Student: What surface does this minibinder cover on its target, a bacterial YdhG-like domain-containing protein?

Target sequence: MADAKKAATADGGESYEGFTEAEIAAMKDRAKEIKKTRRGGQKTDPVAELLEKIAEMPESDRTIAGRLHTLITEAAPELSPRLWYGMPAYAAGAKNGKGGKIVCFVQAADKFGSRYLTLGFNDAAHLDDGTMWPTAFALTDLTPAHEKTVTELVKKAMS

Starting binder: GVERLYRRVMRLYARAVRKVARDPKFEKQRERGEKLLEQVDWLVNIRRNYTERRVARLLRRAERIFRRLLRQN

Co-folded model of the target and the binder:
């Protein structure tokens, strides 16, 4: 039975329809998140769940994600923090942790087998600036200059 | 493009979920459709590397499931 694995599951990243094991796990997390919302939408504190997830991260991801959480929530207090595919995410226009659109999210390096943590901005982020603007950053550290840049972009994303 | 198809499928999803409510008889069908939507959402918004043909195929599979749910009594 152990030898009956599909070839896609044998390479450390399942490529069933081109998704890795970490990506499949994220989709399962999303299914659980949707189920919680359907069950009344207010049984758990979304911010507490997000902070627990950050606390579970390995040190380098935890430090950067924790600092990003502070920067994002201070820059745009109207954003609603919640888990999205098991990742820290920040939604505009949410009510009681429900609905709205994800403006930005934090994808940890270790969980997804990446050399870097990603801060991603979605279409709801109003970052349009001529013909070129950022949609994501790769982070291996977070310097004070970079913190200022993130704060400014998050404020702009909400304008 | 696929954006119009996506909006249509999301409207069908909302209606289908409302119609079948939390009936366990339809839970597996609903979850199968939601899994397809999650795959689309991940490809488009997080990975950001996909073909329109692949996304449309996933969306049409989800659409068939939700239309089937909407035909329930």
């Amino acid at each position: 039975m152990a030898d009956a694995k599909k070839a896609a599951t044998a390479d450390g990243g399942e490529s069933y329809e081109g998704f890795t094991e970490a990506e499949i796990a994220a989709m399962k997390d999303r299914a659980k998140e949707i189920k919680k919302t359907r069950r009344g939408g207010q049984k758990t504190d979304p911010v507490a769940e997000l902070l627990e997830k950050i606390a579970e991260m390995p040190e380098s991801d935890r430090t950067i994600a924790g600092r990003l959480h502070t920067l994002i929530t201070e820059a745009a207090p109207e954003l609603s923090p919640r888990l999205w595919y098991g990742m820290p995410a920040y939604a505009a226009g949410a009510k009681n942790g429900k609905g709205g659109k994800i403006v930005c999210f934090v994808q940890a390096a270790d969980k997804f087998g990446s050399r870097y943590l990603t801060l991603g901005f979605n279409d709801a982020a109003h970052l349009d600036d001529g013909t070129m603007w950022p949609t994501a950053f790769a982070l291996t550290d977070l310097t004070p200059a970079h913190e200022k840049t993130v704060t400014e972009l998050v404020k702009k994303a909400m304008s | 493009g696929v954006e119009r198809l996506y909006r249509r499928v999301m409207r069908l999803y909302a209606r289908a979920v409302r119609k079948v409510a939390r009936d366990p008889k339809f839970e597996k069908q609903r979850e199968r459709g939601e899994k397809l939507l999650e795959q689309v959402d991940w490809l488009v918004n997080i990975r950001r590397n996909y073909t329109e043909r692949r996304v449309a195929r996933l969306l049409r599979r989800a659409e068939r499931i939700f239309r089937r749910l909407l035909r329930q009594n």

Tutor: It covers a target helix, neighboring loops and strands, including a hydrophobic patch around Phe19, Trp84, Tyr85 and Met87, mostly using its own second helix. All structures and binding effects here are computed estimates, untested by experiment.

Student: Binder Arg47 forms a salt bridge with target Glu23 and hydrogen-bonds to the Gly18 backbone. Does arginine 47 to alanine leave binding better or worse?

Tutor: Far worse than the start, by prediction. Alanine only grazes Glu23, and losing both polar links probably explains the drop.

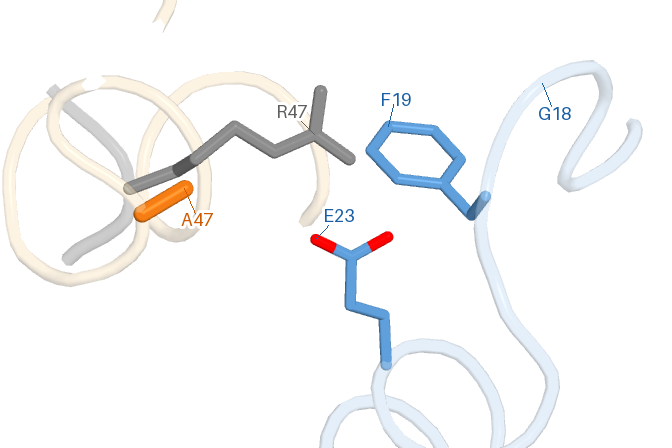
Arginine 47 to alanine beside target Gly18, Phe19 and Glu23, with the old side chain gray, the new orange and the target blue. Throughout, dashed lines are the polar contacts of just the one model drawn; the description keeps to bonds found in a majority of the models.

Student: Binder Arg48, in a loop, hydrogen-bonds to target Asn122 and the Phe121 and Thr135 backbones. Any benefit from arginine 48 to tyrosine?

Tutor: None; it's a large predicted liability. The mutant has no reliable placement, so its contacts are unknown.

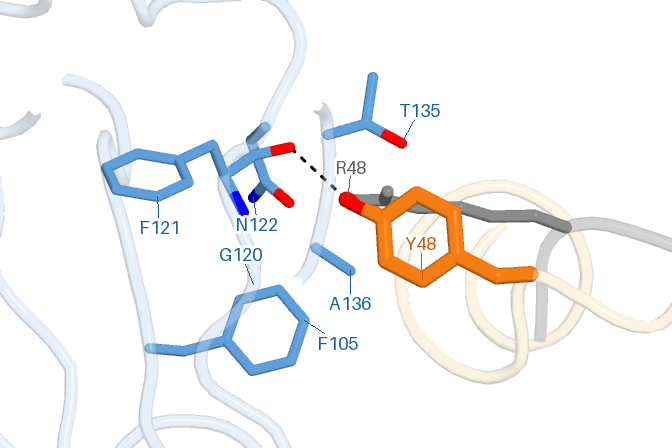
Arginine 48 to tyrosine near target Phe121, Asn122 and Thr135.

Student: Suppose we change target Glu23's partner, arginine 47, to aspartate. What happens?

Tutor: Predicted binding falls sharply. Aspartate puts a negative charge beside Glu23, probably turning attraction into repulsion.

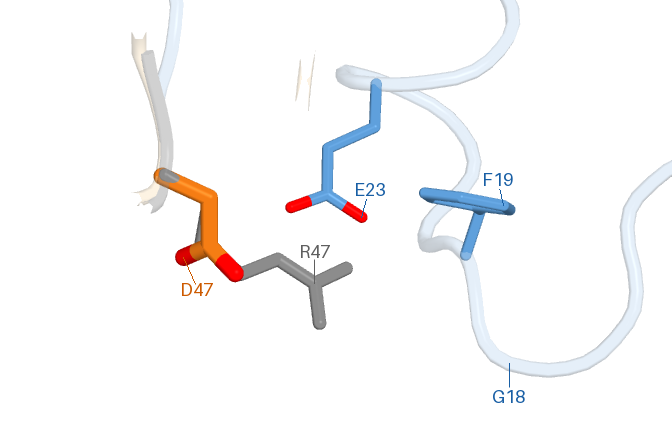
Arginine 47 to aspartate near target Gly18, Phe19 and Glu23.

Student: Is arginine 48 to isoleucine, where the binder's loop bonds to the target backbone, better or worse?

Tutor: Much worse, as modeled, and the binder's placement is uncertain. Isoleucine's side chain cannot donate hydrogen bonds, which may be why.

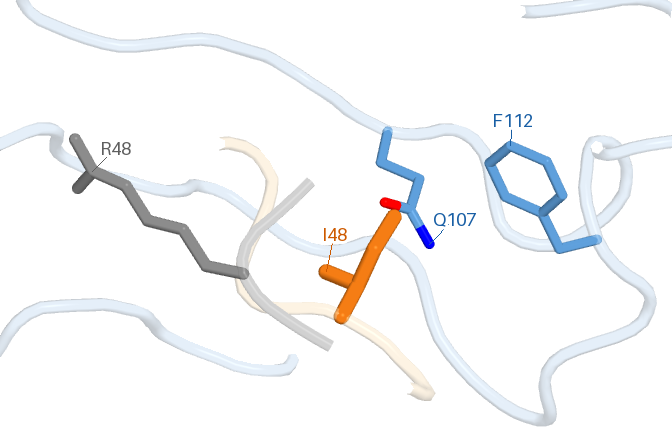
Arginine 48 to isoleucine, with the old binder laid onto the new pose, near target Gln107 and Phe112.

Student: Binder Ile46, in the second helix, nestles against target Trp84, Tyr85, Met87 and Phe105. Any gain from isoleucine 46 to methionine?

Tutor: No, a predicted loss. Methionine touches the same residues, but the binder shifts and loses salt bridges to target Lys35 and Arg38. Branched isoleucine may seat the helix better.

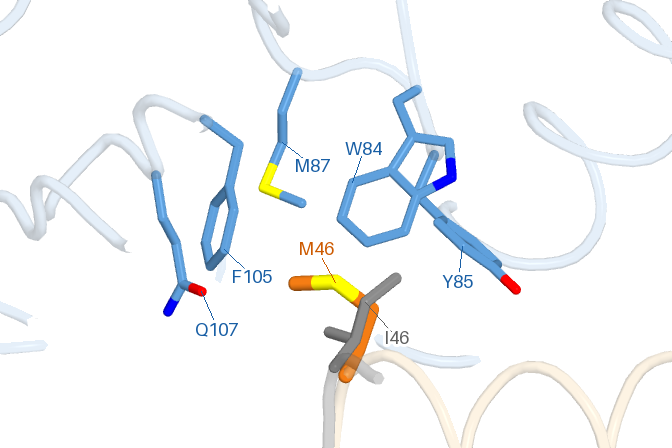
Isoleucine 46 to methionine among target Trp84, Tyr85, Met87 and Phe105.

Student: The binder's own Lys35, on that helix, makes no lasting target contact. What happens with lysine 35 to alanine?

Tutor: Predicted binding increases, and this mutant becomes the running best. Alanine makes no lasting contact either, so contacts don't explain the gain; its preference for helices might contribute.

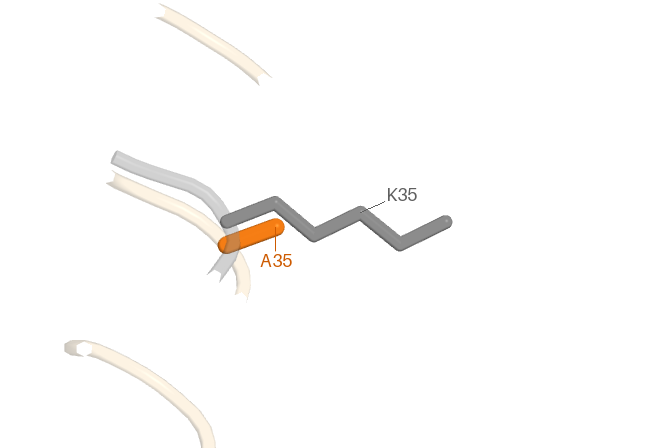
Lysine 35 to alanine, with no target residue close enough to draw.

Student: With Ala35 carried forward, consider binder Leu43, which rests on target Phe19. Is leucine 43 to phenylalanine better or worse?

Tutor: Worse, by prediction. The ring still meets Phe19, so the contacts offer no clear reason, though its bulk may fit less well.

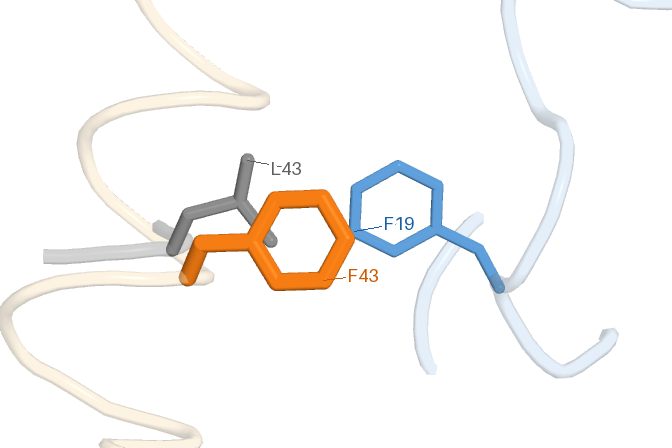
Leucine 43 to phenylalanine beside target Phe19.

Student: Binder Arg47 now touches target Phe19 as well as Gly18 and Glu23. Any benefit from arginine 47 to leucine?

Tutor: None; a heavy loss is expected, with no dependable binding arrangement. Hydrophobic bulk apparently cannot stand in for arginine's polar links.

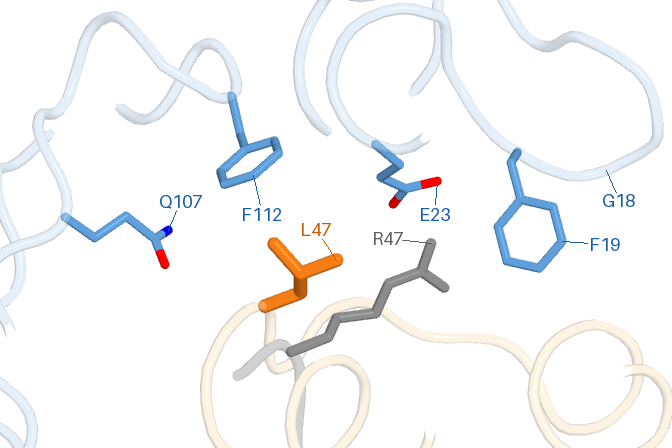
Arginine 47 to leucine with target Gly18, Phe19, Glu23, Gln107 and Phe112.

Student: Binder Arg48 still hydrogen-bonds to target Phe121, Asn122 and Thr135. What does the replacement of arginine 48 with phenylalanine do to binding?

Tutor: Modeled binding falls far below the running best. The ring only brushes target Thr135 and Ala136, and binder Arg47 loses its hold on target Gly18 and Phe19. The missing hydrogen bonds likely matter.

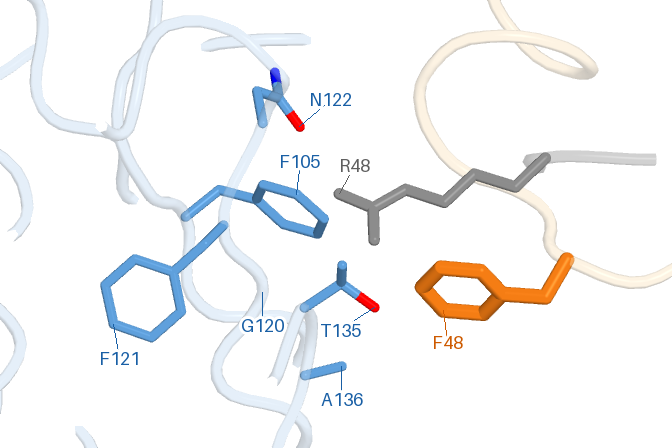
Arginine 48 to phenylalanine near target Phe121, Thr135 and Ala136.

Student: Binder Ile46 sits against target Trp84, Tyr85, Met87 and Phe105. Does isoleucine 46 to asparagine leave binding better or worse?

Tutor: Far worse, as computed, and the binder's position is unclear. Burying a polar amide in that hydrophobic patch is probably costly. Methionine's milder predicted loss suggests that being nonpolar matters here even more than exact shape.

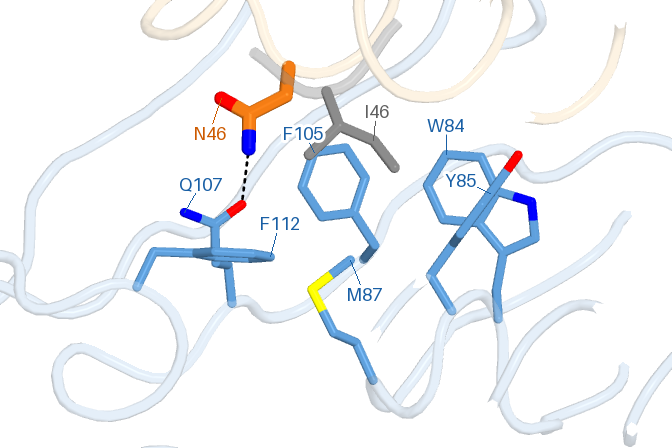
Isoleucine 46 to asparagine with target Trp84, Tyr85, Met87 and Phe105.

Student: What happens with arginine 48 to glycine, at the loop's link to target Phe121 and Thr135?

Tutor: Predicted binding decreases greatly. Glycine keeps no stable target contact, presumably because it has no side chain to reach across.

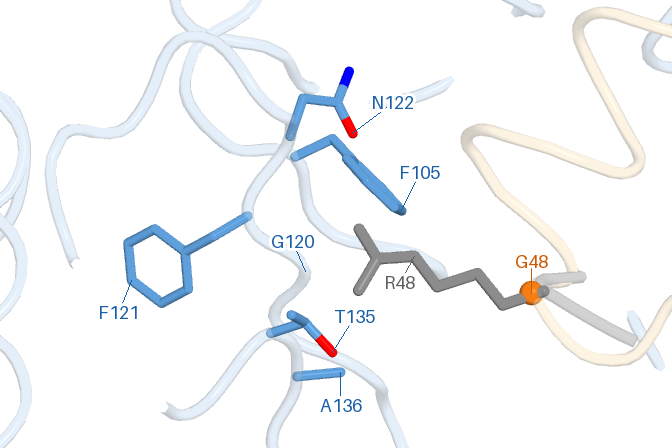
Arginine 48 to glycine near target Phe121, Asn122 and Thr135.

Student: At those same hydrogen bonds, is arginine 48 to lysine better or worse?

Tutor: Neither; predicted binding is about equal, and arginine stays. Lysine bonds to the target's Phe121 backbone and lies against Thr135, so a long, positive donor seems sufficient.

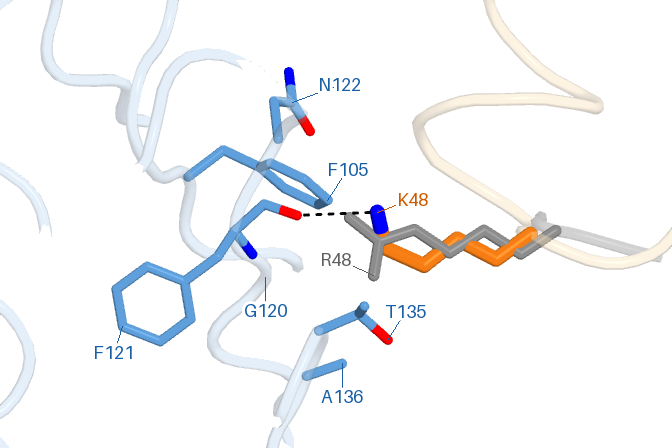
Arginine 48 to lysine near target Phe121, Asn122 and Thr135.

Student: Binder Trp42, in the second helix, contacts target Phe19, Ala26, Met27, Tyr85, Met87 and Phe112, and hydrogen-bonds to Glu23. Any benefit from tryptophan 42 to tyrosine?

Tutor: None; the replacement is a predicted liability. Tyrosine keeps the Glu23 bond but loses Ala26 and Met87, probably filling the site less completely.

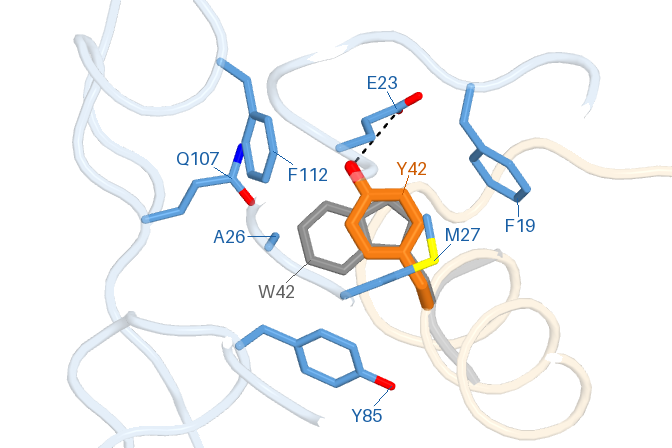
Tryptophan 42 to tyrosine among target Phe19, Glu23, Ala26, Met27 and Tyr85.

Student: Neighboring binder Asp41 touches and hydrogen-bonds to target Tyr85. What does aspartate 41 to tyrosine do?

Tutor: Modeled binding falls a long way. The ring lies against target Trp84 and Tyr85, but the hydrogen bond disappears, as does binder Arg48's bond to target Asn122. Added packing apparently doesn't compensate.

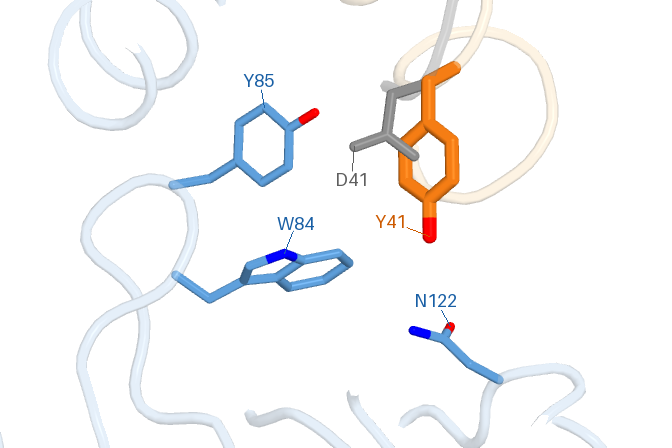
Aspartate 41 to tyrosine beside target Trp84, Tyr85 and Asn122.

Student: Is tryptophan 42 to arginine, amid target Phe19, Met27 and Tyr85, better or worse?

Tutor: Far worse by prediction, with no trustworthy placement. A flexible, charged chain is probably a poor substitute for a broad ring in this mostly nonpolar site.

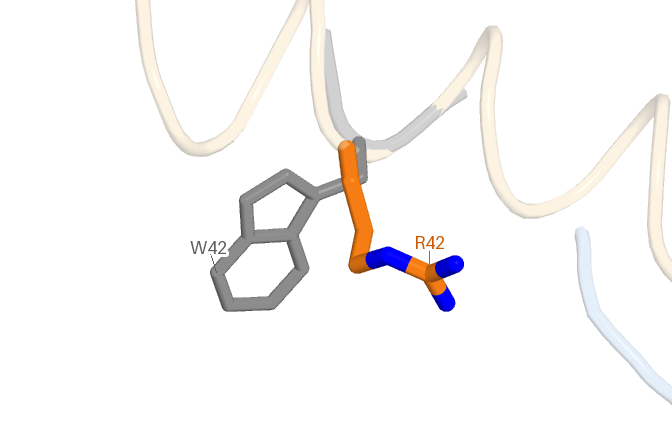
Tryptophan 42 to arginine, with the old binder laid onto the new pose and no target residue close enough to draw.

Student: Binder Arg30, early in the second helix, sits near the likewise positive target Arg38. Any benefit from arginine 30 to leucine?

Tutor: Yes, a predicted benefit, making this the running best. Leucine rests against target Arg38, while binder Glu27 gains salt bridges to target Arg38 and Arg39, and binder Glu31 to Arg38. Removing the repulsion probably lets these charges pair.

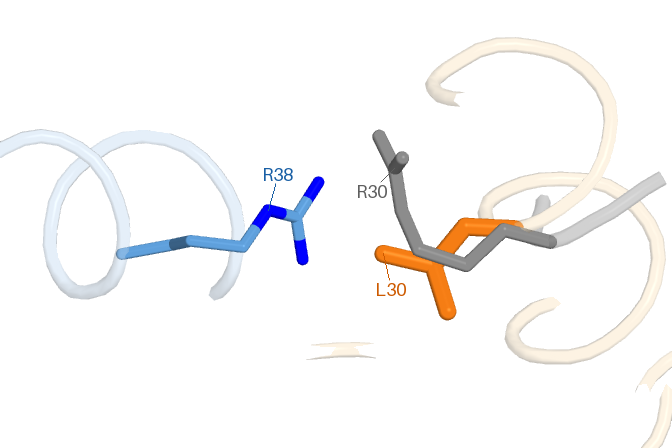
Arginine 30 to leucine beside target Arg38.

Student: Keeping Leu30, what happens with arginine 48 to proline, at the bonds to target Phe121, Asn122 and Thr135?

Tutor: Expected binding drops sharply. Proline holds no lasting contact, and binder Asp41 and Ile46 lose touch with target Tyr85. Besides lacking a donor, proline may distort the loop.

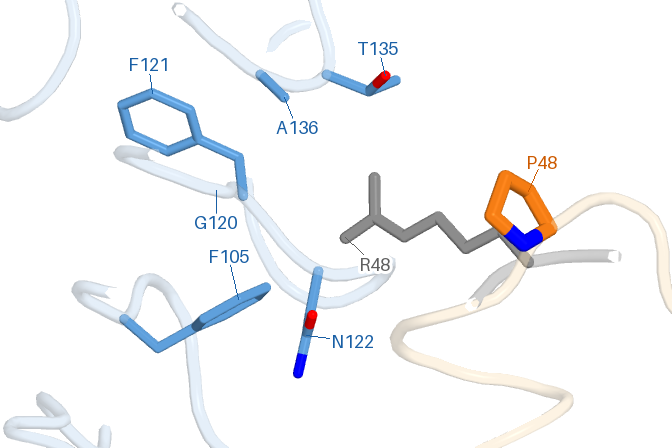
Arginine 48 to proline near target Phe121, Asn122 and Thr135.

Student: Which design is best overall?

Tutor: The one combining lysine 35 to alanine with arginine 30 to leucine. It has a confidently modeled interface and is predicted to bind far better than the start.

Final binder: GVERLYRRVMRLYARAVRKVARDPKFEKQLERGEALLEQVDWLVNIRRNYTERRVARLLRRAERIFRRLLRQN

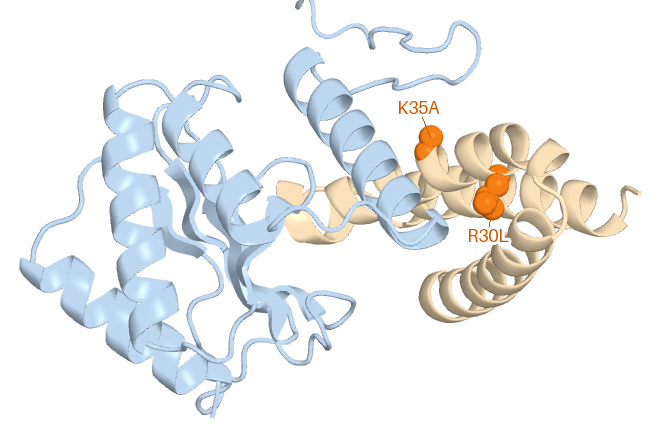
The final complex, target pale blue and binder pale orange, with side chains that differ from the start as orange spheres.

Student: So what does this target want from a binder?

Tutor: The predictions favor a closely fitted hydrophobic center on the binder: a broad tryptophan ring at 42, leucine at 43 and branched isoleucine at 46. Around it they favor Asp41 bonding to target Tyr85, Arg47 pairing with target Glu23, and arginine or lysine at 48 reaching the target backbone. Opposite target Arg38 and Arg39, they prefer leucine at 30 with glutamates nearby, and alanine beats lysine at binder position 35.

They argue against placing like charges together, putting asparagine or arginine into the hydrophobic center, adding aromatic bulk at 41 or 43, and removing the long, positive side chains at 47 and 48.